# A nanobody against a Chitinophagaceae PD-(D/E)XK nuclease superfamily protein

Target: MKKYSYSITVTADLRAAFEEGDINRIINELNAVIGSIPYDLWRADTEFIFHIITLLTFKNVGIDLSAEVHGSKGRADVIVKTKRFIYVLELKLDASAREALDQIFEKGYLQPYAGDERKKLAIGIGFSAEQRNIADHCVKEL

Starting nanobody, numbered sequentially along the chain: QVQLVETGGGLVQPGGSLRLSCTASGFTSDIVLWTWYRQAPGKQRELVAVIPNFGDPANYTDSVRGRFTISRDNTKNMVYLQMNSLKPEDTAVYYCNVLWNDSWGQGTQVTVSS

The two are predicted to dock like this:
């Protein structure tokens, strides 16, 4: 895959996956983003680089979709709204996807959308710092 | 691709200061993260500092935190590295780059020696 125009190529594929409701494709495209980070950048400050890259990725998704992203070292909460879907994603570095998914419900991240008619998808995502990829993911439809 | 040109290196005494500049040209509309690296003789290139193009906080490797400051000028496609309190251990060729760019400039030599 050619990497000259990262924001056009990477985010377009990810935006299409969100519009289609294709969870496996969303996971694959997020893996592609993480795997594209130079190793010496990643290892220099893994939590900071994870934070910056997730923030950049989802801000760019938000150019054409409605996306809200909040993060701190080692985690990101993301809301993506398409015509058909409302996604709430919780991404955690070196934690399980189950822990991430449970946090979505513990924090009530979907509550503001309870009256919205679109299908809601909660996705917990666990990244492995060592493998530089998504180690697991959990999905719950509402 | 983005082409990078580094300037501002030189010979300084310990405790001195230098300001490095980096100009990006070519396909610059997709710049999202500016980086500075350095490479001392016989060592691997190591990250020094980063700054996002959207203005959120810079970060630094521990050995330079408090002494070096990265900044950017998006209207000129430039990034800077202000280096204060220089130590002999800072001697290296310094390179700037941007995330996901696989072309490197020539770098600029910084030598800290009494």
């Amino acid at each position: 895959m050619k990497k000259y125009s990262y924001s056009i190529t990477v985010t377009a594929d990810l935006r299409a996956a969100f519009e289609e409701g294709d969870i496996n494709r969303i996971i694959n495209e997020l893996n592609a983003v993480i795997g594209s980070i130079p190793y010496d950048l990643w290892r220099a400050d893994t939590e900071f680089i994870f934070h910056i890259i997730t923030l950049l990725t989802f801000k760019n998704v938000g150019i054409d979709l409605s996306a809200e992203v909040h993060g701190s070292k080692g985690r990101a909460d993301v809301i993506v709204k398409t015509k058909r879907f409302i996604y709430v994603l919780e991404l955690k570095l070196d934690a399980s996807a189950r822990e991430a998914l449970d946090q979505i419900f513990e924090k009530g991240y979907l509550q503001p959308y309870a009256g919205d008619e679109r299908k809601k998808l909660a996705i917990g995502i666990g990244f492995s710092a060592e493998q530089r990829n998504i180690a697991d993911h959990c999905v719950k439809e509402l | 691709q983005v082409q990078l040109v580094e300037t501002g290196g030189g010979l300084v005494q310990p405790g001195g200061s230098l300001r490095l500049s980096c100009t990006a040209s070519g396909f610059t509309s997709d710049i999202v993260l500016w980086t500075w690296y350095r490479q001392a003789p016989g060592k691997q290139r190591e990250l020094v500092a980063v700054i996002p193009n959207f203005g959120d906080p810079a970060n630094y490797t521990d050995s330079v935190r408090g002494r070096f400051t990265i900044s950017r000028d998006n209207t000129k496609n430039m990034v800077y590295l202000q280096m204060n309190s220089l130590k002999p251990e800072d001697t290296a060729v310094y390179y700037c780059n941007v995330l996901w760019n696989d072309s490197w400039g020539q770098g600029t030599q910084v030598t800290v020696s009494s």

Nothing here is measured in a lab: all structures and outcomes are computed predictions.

## Around the target's F48, S36 and L56

The first candidate is N59->M, in CDR2, where the asparagine hydrogen-bonds to target D45 and rests against F48. With it, the binder is predicted to hold the target about as firmly. Methionine packs on target A44, D45 and F48, perhaps offsetting the lost bond. Only predicted gains are carried forward, so the starting design remains the parent sequence, the best so far.

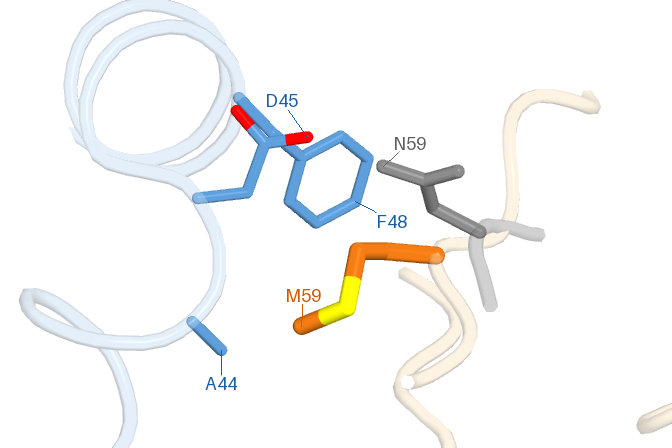
N59->M beside target A44, D45 and F48, with the old side chain gray, the new one orange and target residues blue. Only one of the repeated predictions is pictured each time, with dashes for its possible hydrogen bonds; a bond that most other predictions lack is treated as absent in the text.

W100->V replaces a CDR3 tryptophan that lies against target Y6, V33 and S36 and hydrogen-bonds to S36. Predicted binding deteriorates. The model cannot place this candidate reliably; valine probably lacks the reach, and its side chain cannot hydrogen-bond.

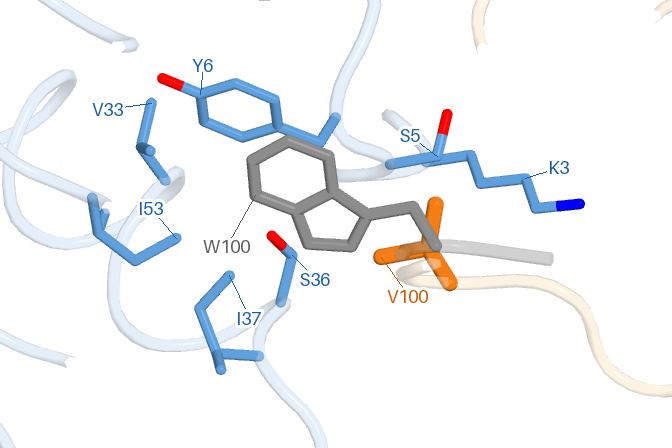
W100->V near target Y6, V33 and S36.

V32->W alters a CDR1 valine touching target Y6 and L56. This candidate is expected to bind far more strongly and becomes the parent sequence. The binder shifts, and the tryptophan spreads over target V10, T11, L56, T57 and N60, likely burying surface that valine cannot reach.

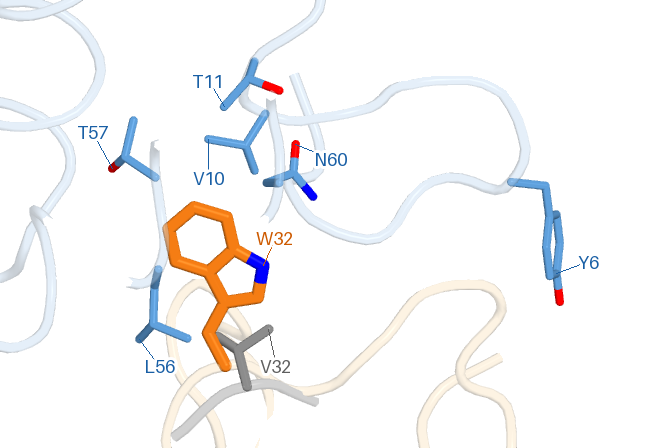
V32->W among target V10, T11, L56, T57 and N60.

G26->E/N53->R changes a CDR1 residue grazing target Y6 and a CDR2 residue grazing L56. Against the parent sequence, the modelled hold is looser. The glutamate finds no lasting partner, the arginine only brushes target L56 and N60, and the binder moves. Neither replacement can be blamed individually.

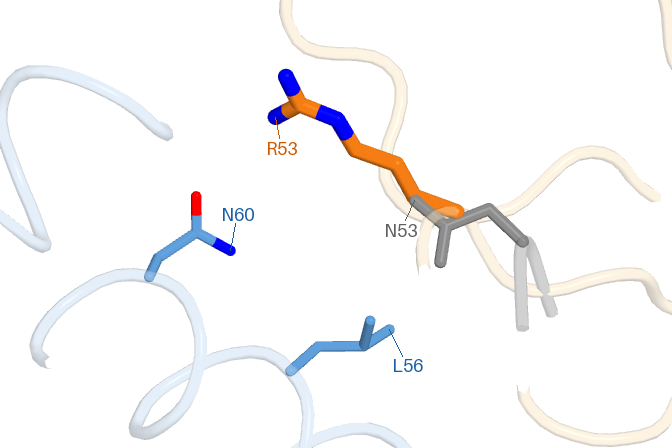
N53->R beside target L56 and N60.

## The hydrophobic surface from P38 to L56

L33->R replaces a CDR1 leucine resting on target L56. The binder is predicted to hold the target far less firmly. No dependable pose emerges, plausibly because a charge is costly to bury among hydrophobic side chains.

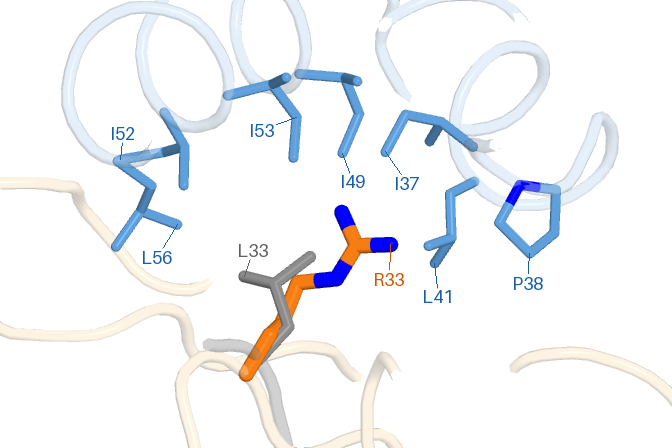
L33->R, laid onto the parent sequence's pose, near target L41, I52 and L56.

L99->F enlarges a CDR3 leucine that sits against target I37 and P38. Computed binding deteriorates sharply. The ring also reaches target L41 and I53, but the binder shifts and its P52 leaves target I52. The added bulk may disturb the surrounding fit.

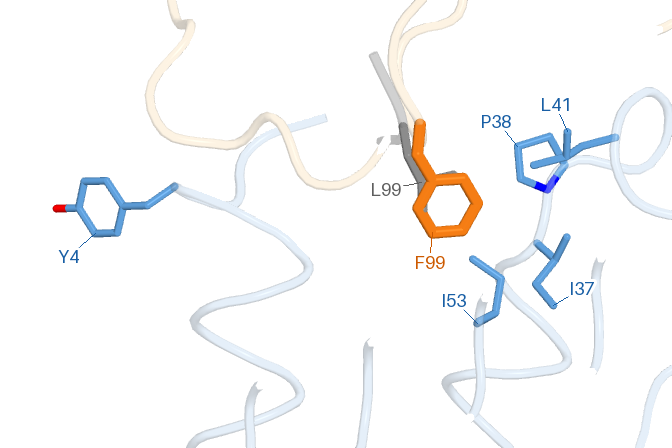
L99->F among target I37, P38, L41 and I53.

L99->V shortens that same leucine beside target I37 and P38. This candidate is expected to bind much more weakly than the parent sequence. Valine touches target P38 and L41 but loses I37. With both larger and smaller side chains faring poorly, leucine's particular shape seems to matter.

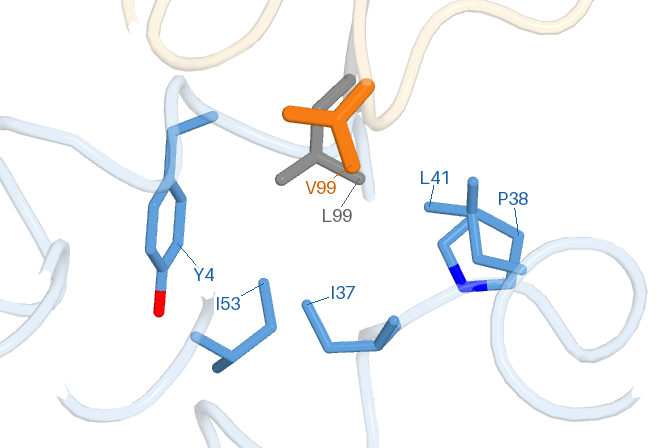
L99->V near target I37, P38 and L41.

## CDR1 and CDR2 along the target's I52 to V69

I31->W/G55->V changes a CDR1 and a CDR2 residue, neither in steady contact with the target. The predicted hold is firmer, and this becomes the parent sequence. W31 packs on target K59 and N60, with a backbone hydrogen bond to N60, while V55 meets target V69. The pose shifts, and binder W32 gives up target V10, L56 and T57. The new packing probably outweighs that loss, though the credit is shared.

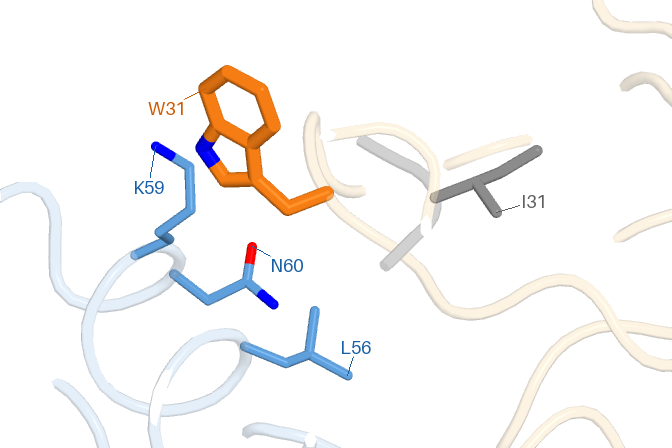
I31->W near target L56, K59 and N60, with the old binder laid onto the new pose.

P52->R replaces the CDR2 proline lying against target I52. The binder is predicted to grip far less firmly, and its placement becomes uncertain. A long, charged side chain likely suits this nonpolar spot badly, and losing proline may also loosen the loop.

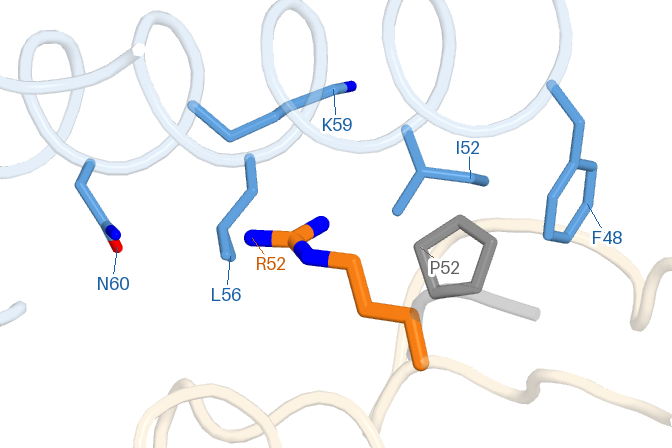
P52->R near target F48, I52 and L56.

L33->M revisits a leucine that now touches target L41 and I52. Predicted binding holds roughly steady, so leucine stays. Methionine keeps L41 but not I52. Unlike arginine, it is nonpolar and close to leucine in size, which may explain the tolerance.

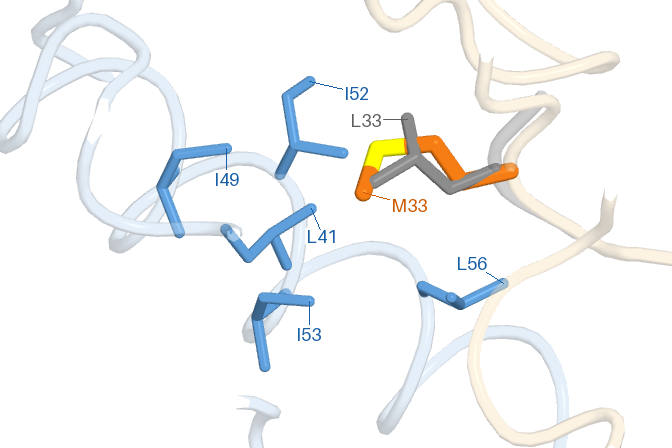
L33->M near target L41 and I52.

## From the target's P38 and L41 across to N60

L99->W replaces the CDR3 leucine, now resting on target P38 and L41. Weaker binding is expected than with the parent sequence. The tryptophan adds target Y6, V33, I37, I53 and L56, but binder W100 loses V33. The neighboring rings may compete for space, so touching more need not mean fitting better.

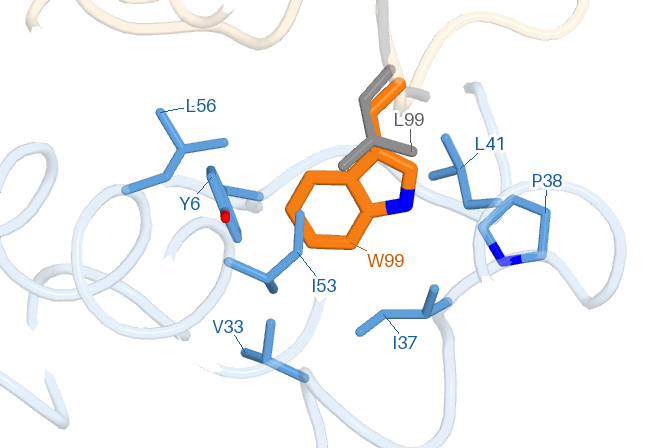
L99->W among target Y6, V33, P38, L41 and L56.

L33->Q/P57->E replaces the leucine on target L41 and I52 and a CDR2 proline on target V69. The modelled hold is far looser, with no trustworthy pose. Both replacements bring polar groups to hydrophobic contacts, and either could be responsible.

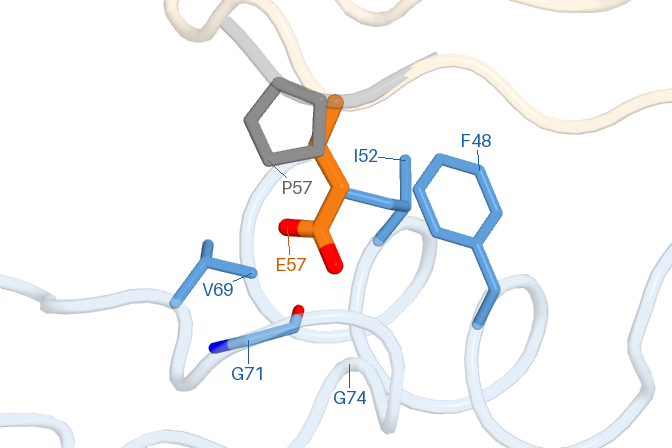
P57->E, laid onto the parent sequence's pose, near target F48, I52 and V69.

F54->Q removes a CDR2 ring nestled against target L55, L56 and K59. The binder is predicted to hold on much less firmly. Glutamine makes no lasting contact and the pose shifts, suggesting that the ring anchors this loop.

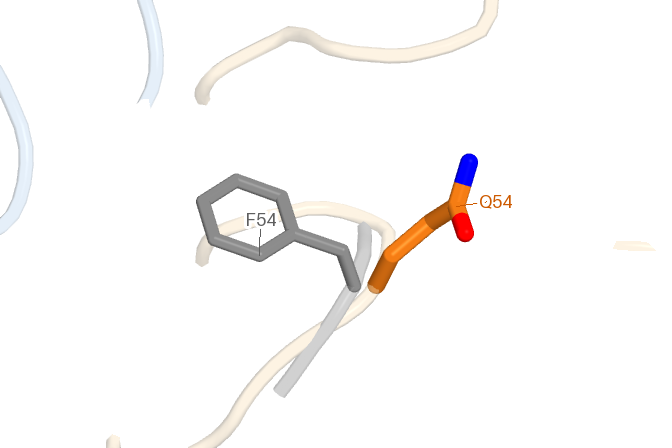
F54->Q, with the old binder laid onto the new pose and no target residue close enough to draw.

W31->M replaces the tryptophan that meets target K59 and N60. Computed binding deteriorates steeply. Methionine retains K59 but loses N60 and the hydrogen bond, and the binder moves. The broad ring therefore appears important in its own right.

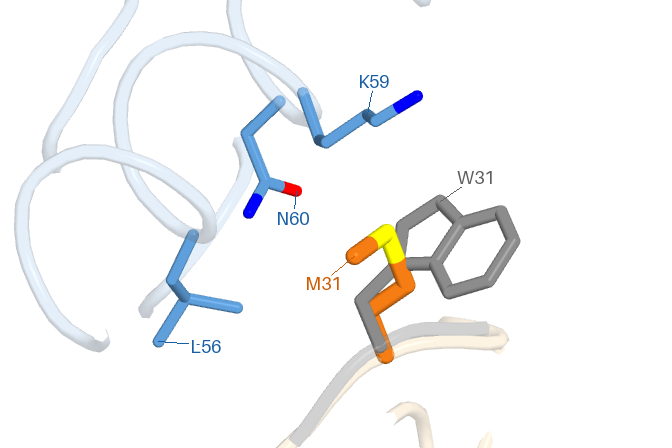
W31->M near target L56, K59 and N60.

L99->M offers a more flexible chain in place of the leucine on target P38 and L41. This candidate is expected to bind more weakly. Methionine turns toward target Y6 and L56, and binder L33 loses target L41. Similar size is apparently insufficient without leucine's branched shape.

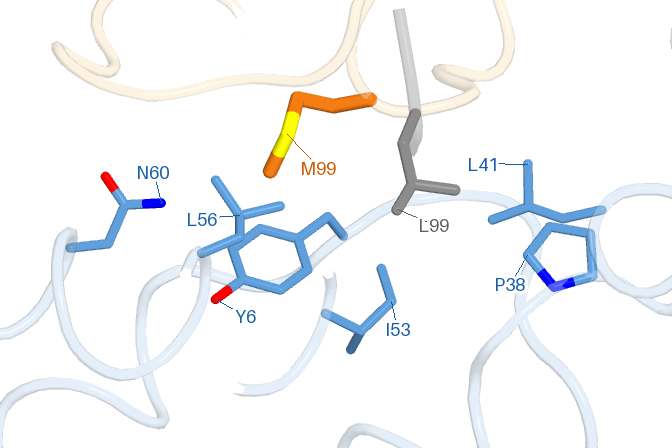
L99->M near target Y6, P38, L41 and L56.

## CDR2 and the target's F48

N59->F/D102->W replaces the asparagine that packs on target A44, D45 and F48 and hydrogen-bonds to D45's backbone, along with a CDR3 aspartate skimming target K3. Against the parent sequence, the predicted hold is far looser. F59 keeps the packing without the bond, W102 finds no stable partner, and the pose shifts. Methionine at 59 gave up a hydrogen bond without penalty earlier, so that loss may not explain this result, and the two effects cannot be separated.

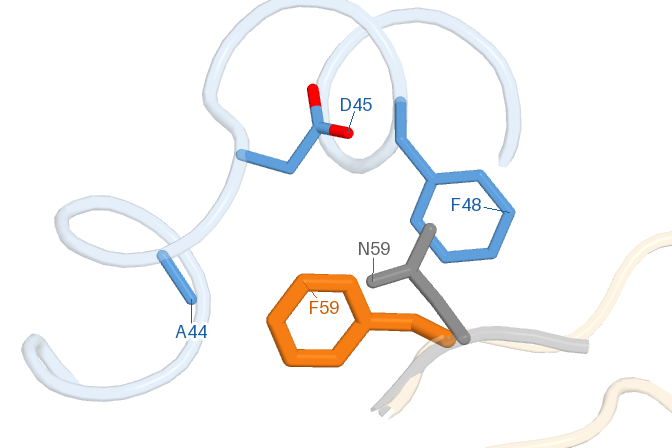
N59->F beside target A44, D45 and F48, with the old binder laid onto the new pose.

P57->V replaces the proline touching target V69. With it, the binder is predicted to hold the target more firmly, and the replacement is kept. Valine packs on target F48 and S72, probably adding nonpolar cover to a ring that binder V50 and N59 already touch.

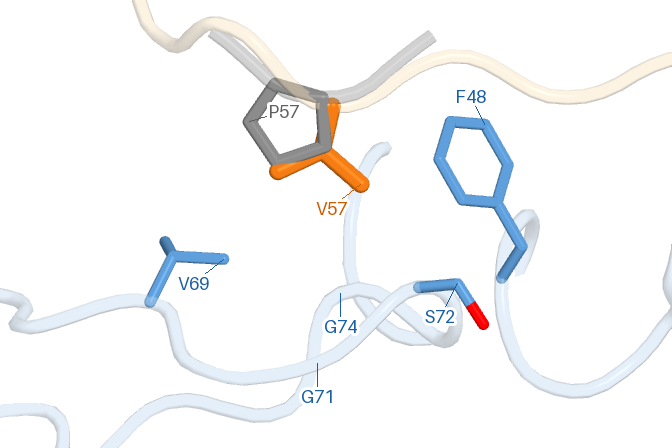
P57->V near target F48, V69 and S72.

## The interface as a whole

The best design carries I31->W/V32->W/G55->V/P57->V. It has a confidently modelled interface and is predicted to bind far better than the starting nanobody.

Final sequence: QVQLVETGGGLVQPGGSLRLSCTASGFTSDWWLWTWYRQAPGKQRELVAVIPNFVDVANYTDSVRGRFTISRDNTKNMVYLQMNSLKPEDTAVYYCNVLWNDSWGQGTQVTVSS

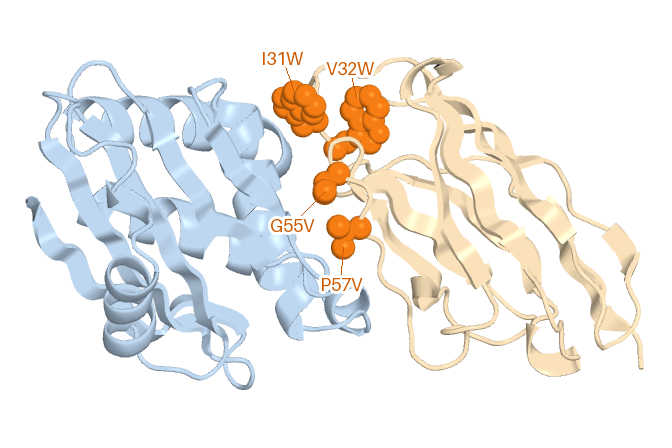
The final complex, with the target pale blue, the binder pale orange and side chains that differ from the start as orange spheres.

The predictions favor a largely hydrophobic binding face with well-placed aromatic rings: binder W31 against target K59 and N60, F54 against L55, L56 and K59, and W100 against V33. Tryptophan is also favored at binder position 32, although it is not among the final pose's main contacts.

Between the rings, they favor modest nonpolar side chains: leucine at 99 on target P38 and L41, leucine or methionine at 33 on L41, proline at 52 on I52, and valine at 57 on F48 and S72. Valine at 55, on target V69, is supported only together with W31. Position 59, beside target D45 and F48, accepts asparagine or, in the starting design, methionine.

They disfavor arginine at 33 or 52, giving up the rings at 31, 54 or 100, and every tested alternative to L99, even those that touch more of the target.